User: The target is a helix-turn-helix transcriptional regulator from Gammaproteobacteria: MVHISFSRNFKSANGISFNTWLINARLNQSLELLESTNLAVTEVSEKAGFSSEQIYRKHFVQKYGIAPKAWKKMFKSKSTR

The starting antibody Fv is: VH: QVQLVQSGAEVKKPGSSVKVSCKASGGSISRFGISWVRQAPGQGLEWMGWIFPSVDETNYAQKFQGRVIITADESSNTAYMELNSLKSEDTAVYYCAKFDLRYFPLRGGDGHGGLDIWGQGTMVTVSS VL: DIVLTQTPLSLPVSLGDQASISCRSSQSLLTFFGNNQLHWYLQKPGQSPKLLIYKASNRASGVPDRFSGSGSGTDFTLKISRVEAEDLGVYFCSQQLYFTPLTFGAGTKLELK

The predicted pose of the binder on its target:
Amino acid sequence: MVHISFSRNFKSANGISFNTWLINARLNQSLELLESTNLAVTEVSEKAGFSSEQIYRKHFVQKYGIAPKAWKKMFKSKSTR
Amino acid sequence: QVQLVQSGAEVKKPGSSVKVSCKASGGSISRFGISWVRQAPGQGLEWMGWIFPSVDETNYAQKFQGRVIITADESSNTAYMELNSLKSEDTAVYYCAKFDLRYFPLRGGDGHGGLDIWGQGTMVTVSS
Amino acid sequence: DIVLTQTPLSLPVSLGDQASISCRSSQSLLTFFGNNQLHWYLQKPGQSPKLLIYKASNRASGVPDRFSGSGSGTDFTLKISRVEAEDLGVYFCSQQLYFTPLTFGAGTKLELK
């Protein structure tokens, strides 16, 4: 009863499940790491809170439409122009 | 001030291929992305794919996966779209269009503000 | 793919009328950074589409201030305060949420009564 109540209340208030919200937050945090650091994608996935790089990549592609490596190549800051 | 000029109209037989060119001027294609969009006569707009030449990344609409090849030649400042195994339903005007990725250091904008410059279109007619 | 539903599909007007076009998205176009990835284009007869409004509410260069865009998330509106002859044509909404497949609405034809 209590656990069902939390999940229903969260989705009603937020329009998406808590799990979906959490995945989105982790993916969003990973964008800063990809853009601002030299961390490998494996390290980015760990720091963003994913259990494996494979899981991270699947969710990232589903949400952003390109792989984390591609995002890094397109948007990573460079010290010189 | 960027301009996109496309190759001329083509008439093709079913089963053949077409390769449309999109030459940029007033700016380097290494600084922006190119999307390809088609429009069948009297119909709406259909996205086919994009290329970001500076990092050689492409993405294709699922409908065209396996039939479309999008490439770019930075030395000639030209993007290309090749569509294979043509059918009569591929009869359309094919457009190239530019999108910019804004510098994206840490947070903020999502990279681009739409397809801001379009080529004049290339009519491809597929008839037996 | 994200579906965009435009209403109306045909909008007959008199010159000087106010016009309003709706675009509804099957999922939110609002990014985590607060930008709506919804754009509006005008295609005049025999011409390529031209960008009018980007990111829901920003007018592209050279677009008159009688055009305005509004909305957020899934529900968006393009308004023309006083329709002029040069405004006639087909209006498309479009989205590219990050790099997911780009999609277009079916179009709204703005035409004289």

Expert: Every structure and binding outcome here is a computational prediction, not a measurement.

User: Number each chain sequentially, with H: for heavy, L: for light and no prefix for the target. Does the first step, H:L106->A with L:Y98->M, carry a binding penalty?

Expert: Yes, a predicted penalty. H:L106 grazes E32 and E35, and L:Y98 rests against Y64. Shortening one and removing the other's ring may cost packing, but the variant cannot be placed reliably. The starting design remains the incumbent.

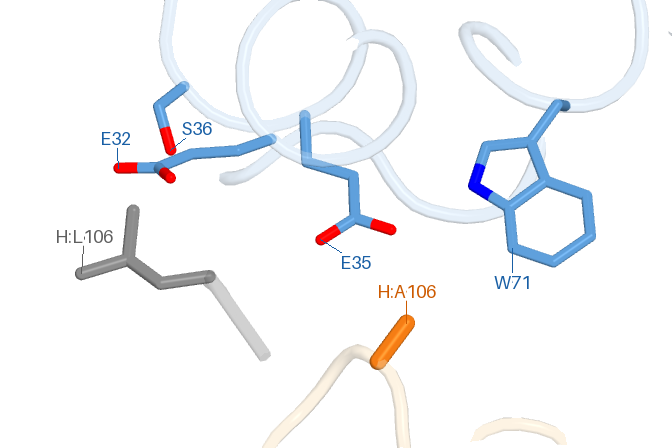
H:L106->A overlaid on the earlier pose near E32, E35 and W71, with the old side chain gray, the new orange and target residues blue. Dashes in these pictures mark polar contacts in a single prediction; the text follows the consensus of the predictions, so the two can differ.

User: Do H:N59->D, H:P105->H, H:L106->N and L:F32->K reduce binding?

Expert: Yes, predicted binding falls sharply. In the incumbent, L:F32 lies against N28, while H:N59 brushes G65, H:P105 E35, and H:L106 both E32 and E35. Replacing nonpolar surface with polar groups may hurt, but no dependable pose shows the cause.

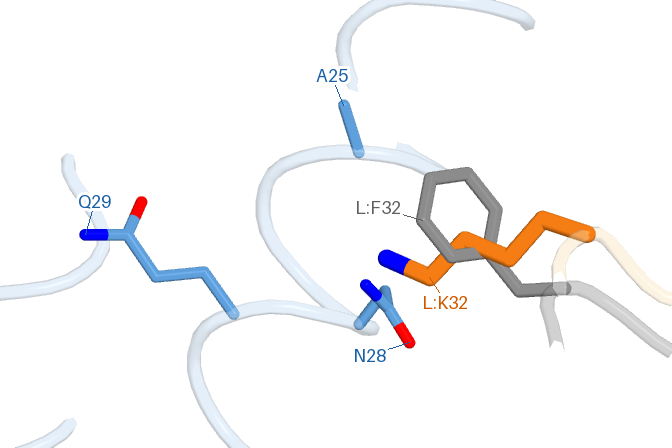
L:F32->K overlaid on the earlier pose near A25, N28 and Q29.

User: Would L:L102->T bind better or worse than the incumbent?

Expert: Better, by prediction, so it carries forward. Neither side chain at this CDR-L3 position steadily touches the target, so contacts don't explain the gain.

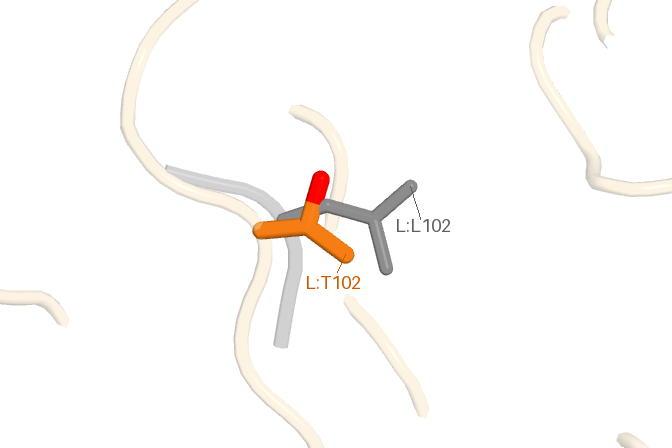
L:L102->T, with no target residue close enough to draw.

User: What is the expected effect of H:F52->Y, H:E57->R, H:N59->P and H:F104->Q?

Expert: They are expected to diminish binding. H:Y52 still meets M74. H:R57 leaves A70 to hydrogen-bond with the G65 backbone, a bond H:N59 makes but proline cannot donate. H:Q104 only skims F75, where the phenylalanine packs. The binder shifts, bringing L:Y98 onto W71 but taking H:W50 off I66 and H:V55 off K73. The lost packing may outweigh the gains.

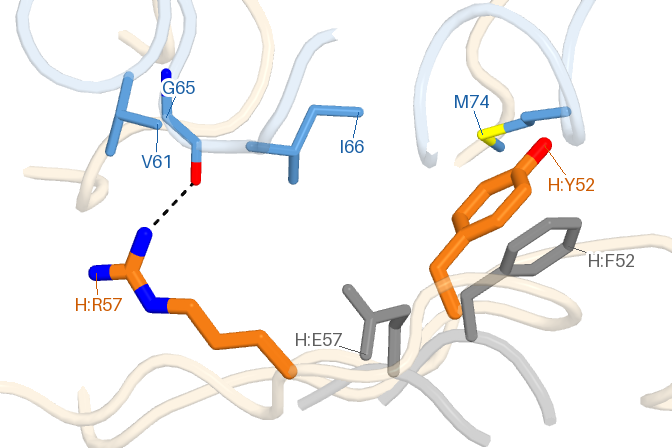
H:E57->R and H:F52->Y near G65, I66 and M74, with the old binder overlaid on the new pose.

User: Do H:E57->I, H:L101->F, H:R107->A and L:F32->Y raise, lower or preserve binding?

Expert: They roughly preserve predicted binding, and the incumbent stays. H:I57 extends the A70 contact to K73 and M74, H:F101 stays on M74, and L:Y32 keeps N28 while adding a hydrogen bond to E32. However, H:A107 forfeits the arginine's salt bridges to E32 and E35. Gains and losses plausibly cancel.

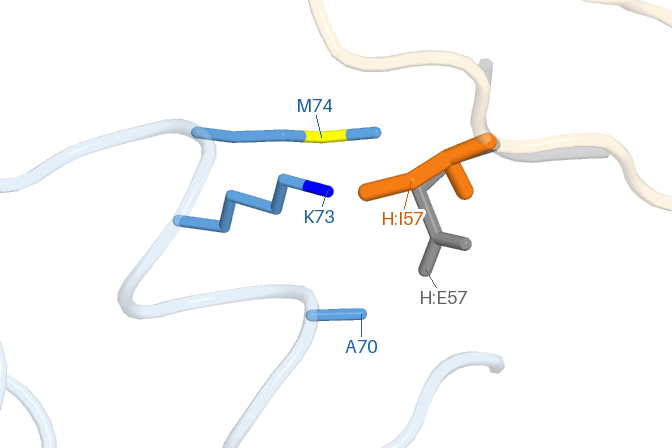
H:E57->I beside A70, K73 and M74.

User: Pick the word for binding with H:G113->A: stronger or weaker?

Expert: Weaker, as modelled. Neither residue has a steady target contact to explain it. CDR-H3 may need glycine's backbone freedom or small size here.

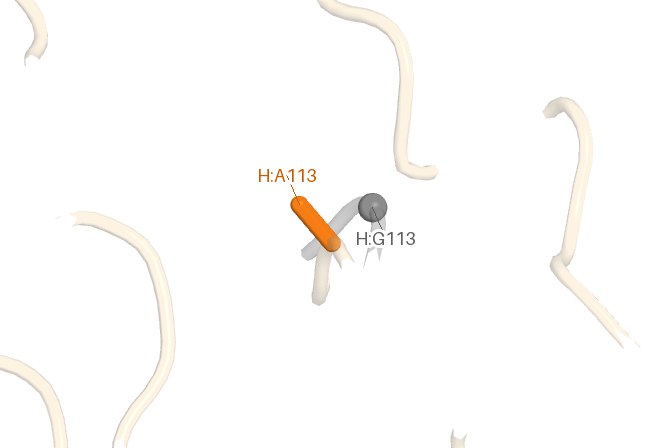
H:G113->A, with no target residue near enough to show.

User: Any binding penalty from H:F52->W, H:R107->L, L:F32->Y and L:T100->S?

Expert: Yes, a large predicted one. In the incumbent, H:F52 sits on M74, H:R107 pairs with E32 and E35, L:F32 meets N28, and L:T100 skims Q62 through G65. Leucine cannot form salt bridges, but step five loses them without a net penalty, so something else probably contributes, perhaps tryptophan's bulk. The variant's pose is too uncertain to tell.

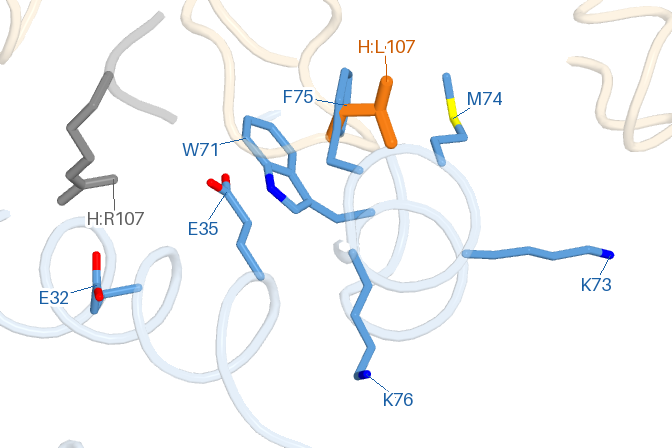
H:R107->L overlaid on the earlier pose near E32, E35 and F75.

User: Do H:L101->Y and H:P105->S reduce binding?

Expert: No, they increase predicted binding and join the incumbent. H:Y101 reaches F75 as well as the leucine's partner M74. Where proline only grazes E35 and F75, H:S105 hydrogen-bonds to the first and packs against the second. H:L106 gains L31, though H:F104 loosens from F75. A ring seems to suit the hydrophobic pair and a hydrogen-bond donor the glutamate, but neither edit is tested alone.

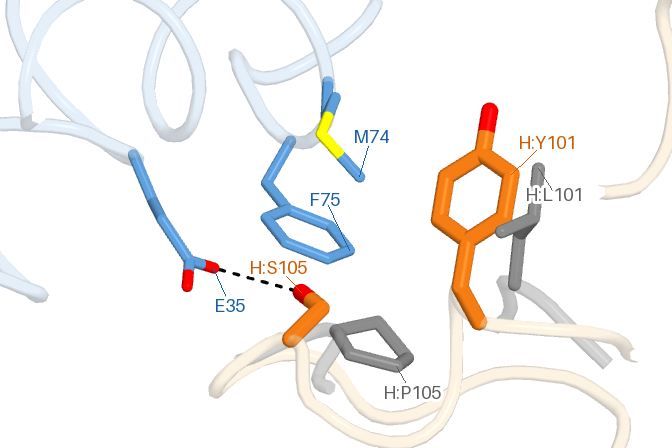
H:L101->Y and H:P105->S beside E35, M74 and F75.

User: Would H:F52->I, H:L106->V, L:F33->R and L:Q37->Y bind better or worse?

Expert: Better in the prediction, making this the incumbent. L:R33 hydrogen-bonds to N28 and forms a salt bridge with E32, where phenylalanine has no lasting contact. The smaller H:I52 keeps M74, and H:V106 keeps L31, E32 and E35, including its backbone hydrogen bond to E35. L:Y37, like the glutamine, has no steady partner. Elsewhere L:Y98 gains W71 and L:T100 gains Y64, while H:E57 loses a salt bridge to K73. The arginine's charge match is a plausible contributor, though not isolated.

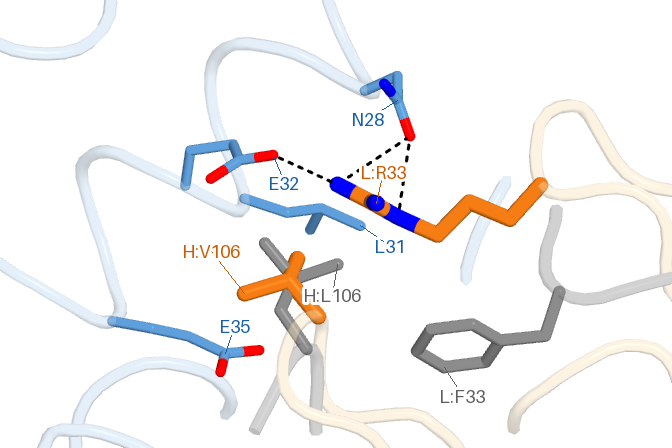
H:L106->V and L:F33->R beside N28, L31, E32 and E35.

User: Briefly, what should H:F104->S and H:R107->Y do to binding?

Expert: They are expected to diminish it. Neither new residue holds onto the target. H:F104's light touch on W71 and F75 goes, as do H:R107's salt bridge to E35 and hydrogen bond to the F75 backbone. The pose moves, taking H:Y101 off F75 and H:S105 off E35 and F75. New links from H:N59 to G65, H:D110 to W71 and L:R33 to E35 apparently don't compensate.

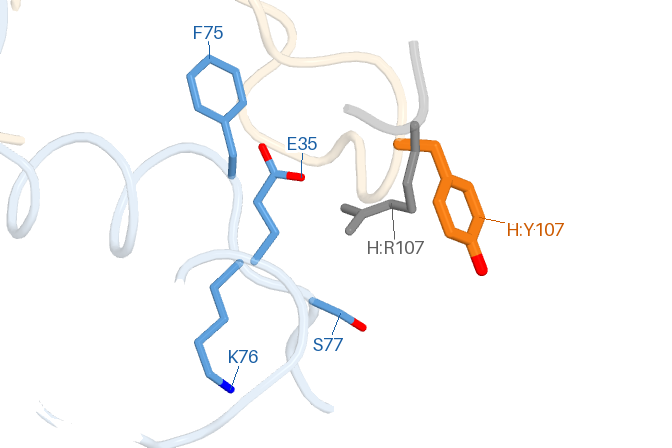
H:R107->Y near E35, F75, K76 and S77.

User: Indicate whether H:S54->T, H:V55->I, H:F104->K and H:R107->S raise, lower or preserve binding.

Expert: They lower computed binding. H:T54 adds a backbone hydrogen bond to K73, and H:I55 keeps the valine's contacts with A70, K73 and M74. But H:K104 and H:S107 disengage, while H:Y101 loses F75, H:S105 its E35 bond and H:V106 its E32 packing. As in the previous step, H:F104, H:R107 or both seem to support their loop neighbors.

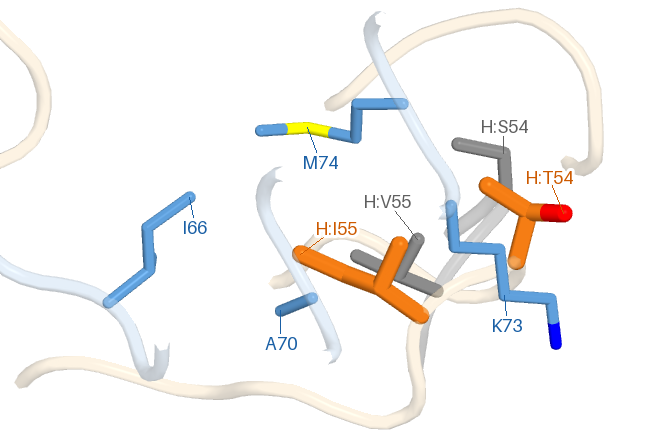
H:V55->I and H:S54->T near I66, A70, K73 and M74.

User: Stronger or weaker with H:E57->T?

Expert: Neither; predicted binding is about equal, so the incumbent stands. Threonine gives up the glutamate's A70 contact and just brushes I66, while H:R107 adds packing against E35. That A70 contact looks dispensable.

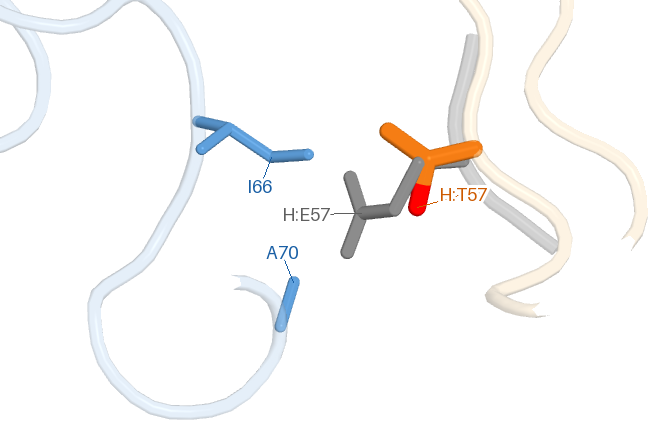
H:E57->T near I66 and A70.

User: Any binding penalty from L:Y98->L?

Expert: Yes, a large one is predicted. Both side chains lie against Y64 and W71, so the contacts alone don't explain it. A flat tyrosine may fit these aromatic partners better than branched leucine, or its hydroxyl may matter.

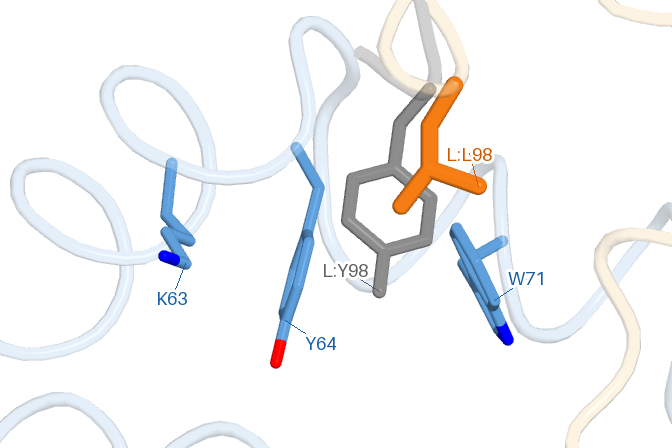
L:Y98->L beside K63, Y64 and W71.

User: Do L:F32->K, L:R33->N, L:Y98->F and L:F99->Y reduce binding?

Expert: Yes, modelled binding drops steeply. L:K32 abandons N24, A25 and N28, and L:N33 loses the bonds to N28 and E32. L:F98 trades Y64 for I66 and M74, keeping W71. L:Y99 merely rests on Y64, whereas L:F99 bonds backbone to backbone with it and nestles among G65, I66, W71, M74 and F75. In the shifted pose H:F104 gains F75, but H:V106 loses packing with E35 and L:T100 with Y64. The hydroxyl of L:Y99 may suit the hydrophobic patch poorly, though the CDR-L1 losses could matter as much.

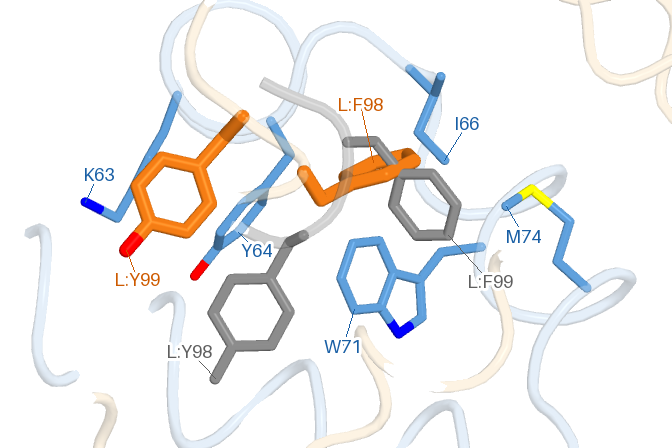
L:F99->Y and L:Y98->F near Y64, I66, W71 and M74, with the old binder overlaid on the new pose.

User: Would H:V55->N, H:Y101->S, H:R102->E and H:R107->F bind better or worse?

Expert: Far worse, by prediction. H:N55 leaves A70 but adds hydrogen bonds with K73 and M74, and H:E102 swaps a glancing F75 contact for a salt bridge to K78. However, H:S101 hardly reaches M74 and F75, and H:F107 lies against E32, E35 and S36 without the arginine's polar bonds. H:E57 also loses A70, H:V106 E32 and L:T100 Y64. The new bonds seemingly cannot replace the lost ring packing and positive charge.

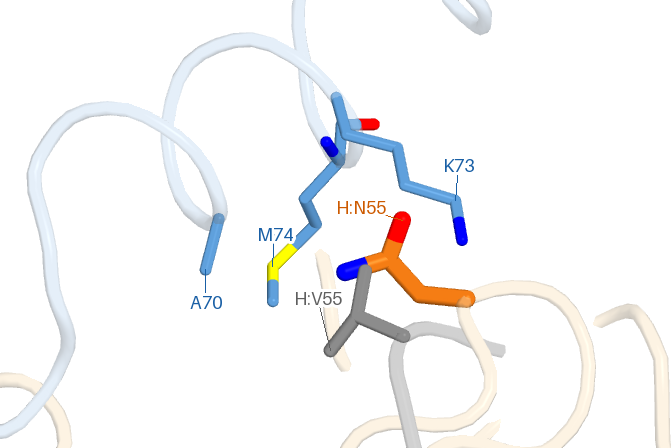
H:V55->N beside A70, K73 and M74.

User: Which design is best overall?

Expert: The incumbent from step nine, carrying H:F52->I, H:L101->Y, H:P105->S, H:L106->V, L:F33->R, L:Q37->Y and L:L102->T. It is predicted to bind far better than the start, with a confidently modelled interface.

Its sequence is: VH: QVQLVQSGAEVKKPGSSVKVSCKASGGSISRFGISWVRQAPGQGLEWMGWIIPSVDETNYAQKFQGRVIITADESSNTAYMELNSLKSEDTAVYYCAKFDYRYFSVRGGDGHGGLDIWGQGTMVTVSS VL: DIVLTQTPLSLPVSLGDQASISCRSSQSLLTFRGNNYLHWYLQKPGQSPKLLIYKASNRASGVPDRFSGSGSGTDFTLKISRVEAEDLGVYFCSQQLYFTPTTFGAGTKLELK

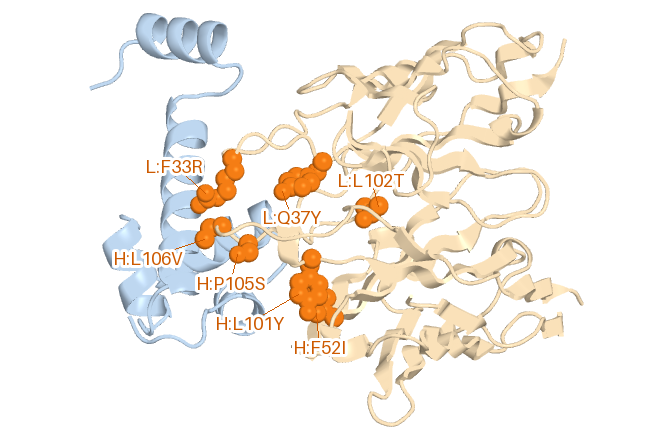
The final complex, with the target pale blue, the binder pale orange and side chains that differ from the start as orange spheres.

User: What does this target want from a binder?

Expert: The predictions favor aromatic rings on the hydrophobic surface of Y64, I66, W71, M74 and F75: L:Y98, L:F99 and H:Y101, flanked by nonpolar H:W50, H:I52 and H:V55. For acidic E32 and E35 they favor positive charges and hydrogen-bond donors, namely L:R33, H:R107 and H:S105, with H:V106 packing alongside and a ring at L:F32 against N28. H:E57 tolerates some change.

They disfavor leucine in place of L:Y98 and alanine in place of H:G113, each tested alone. Grouped edits suggest, less firmly, avoiding lysine at L:F32, a small residue at H:Y101, and replacing H:F104 and H:R107 together. Positions without target contacts deserve attention too, as the preference for L:T102 over leucine shows.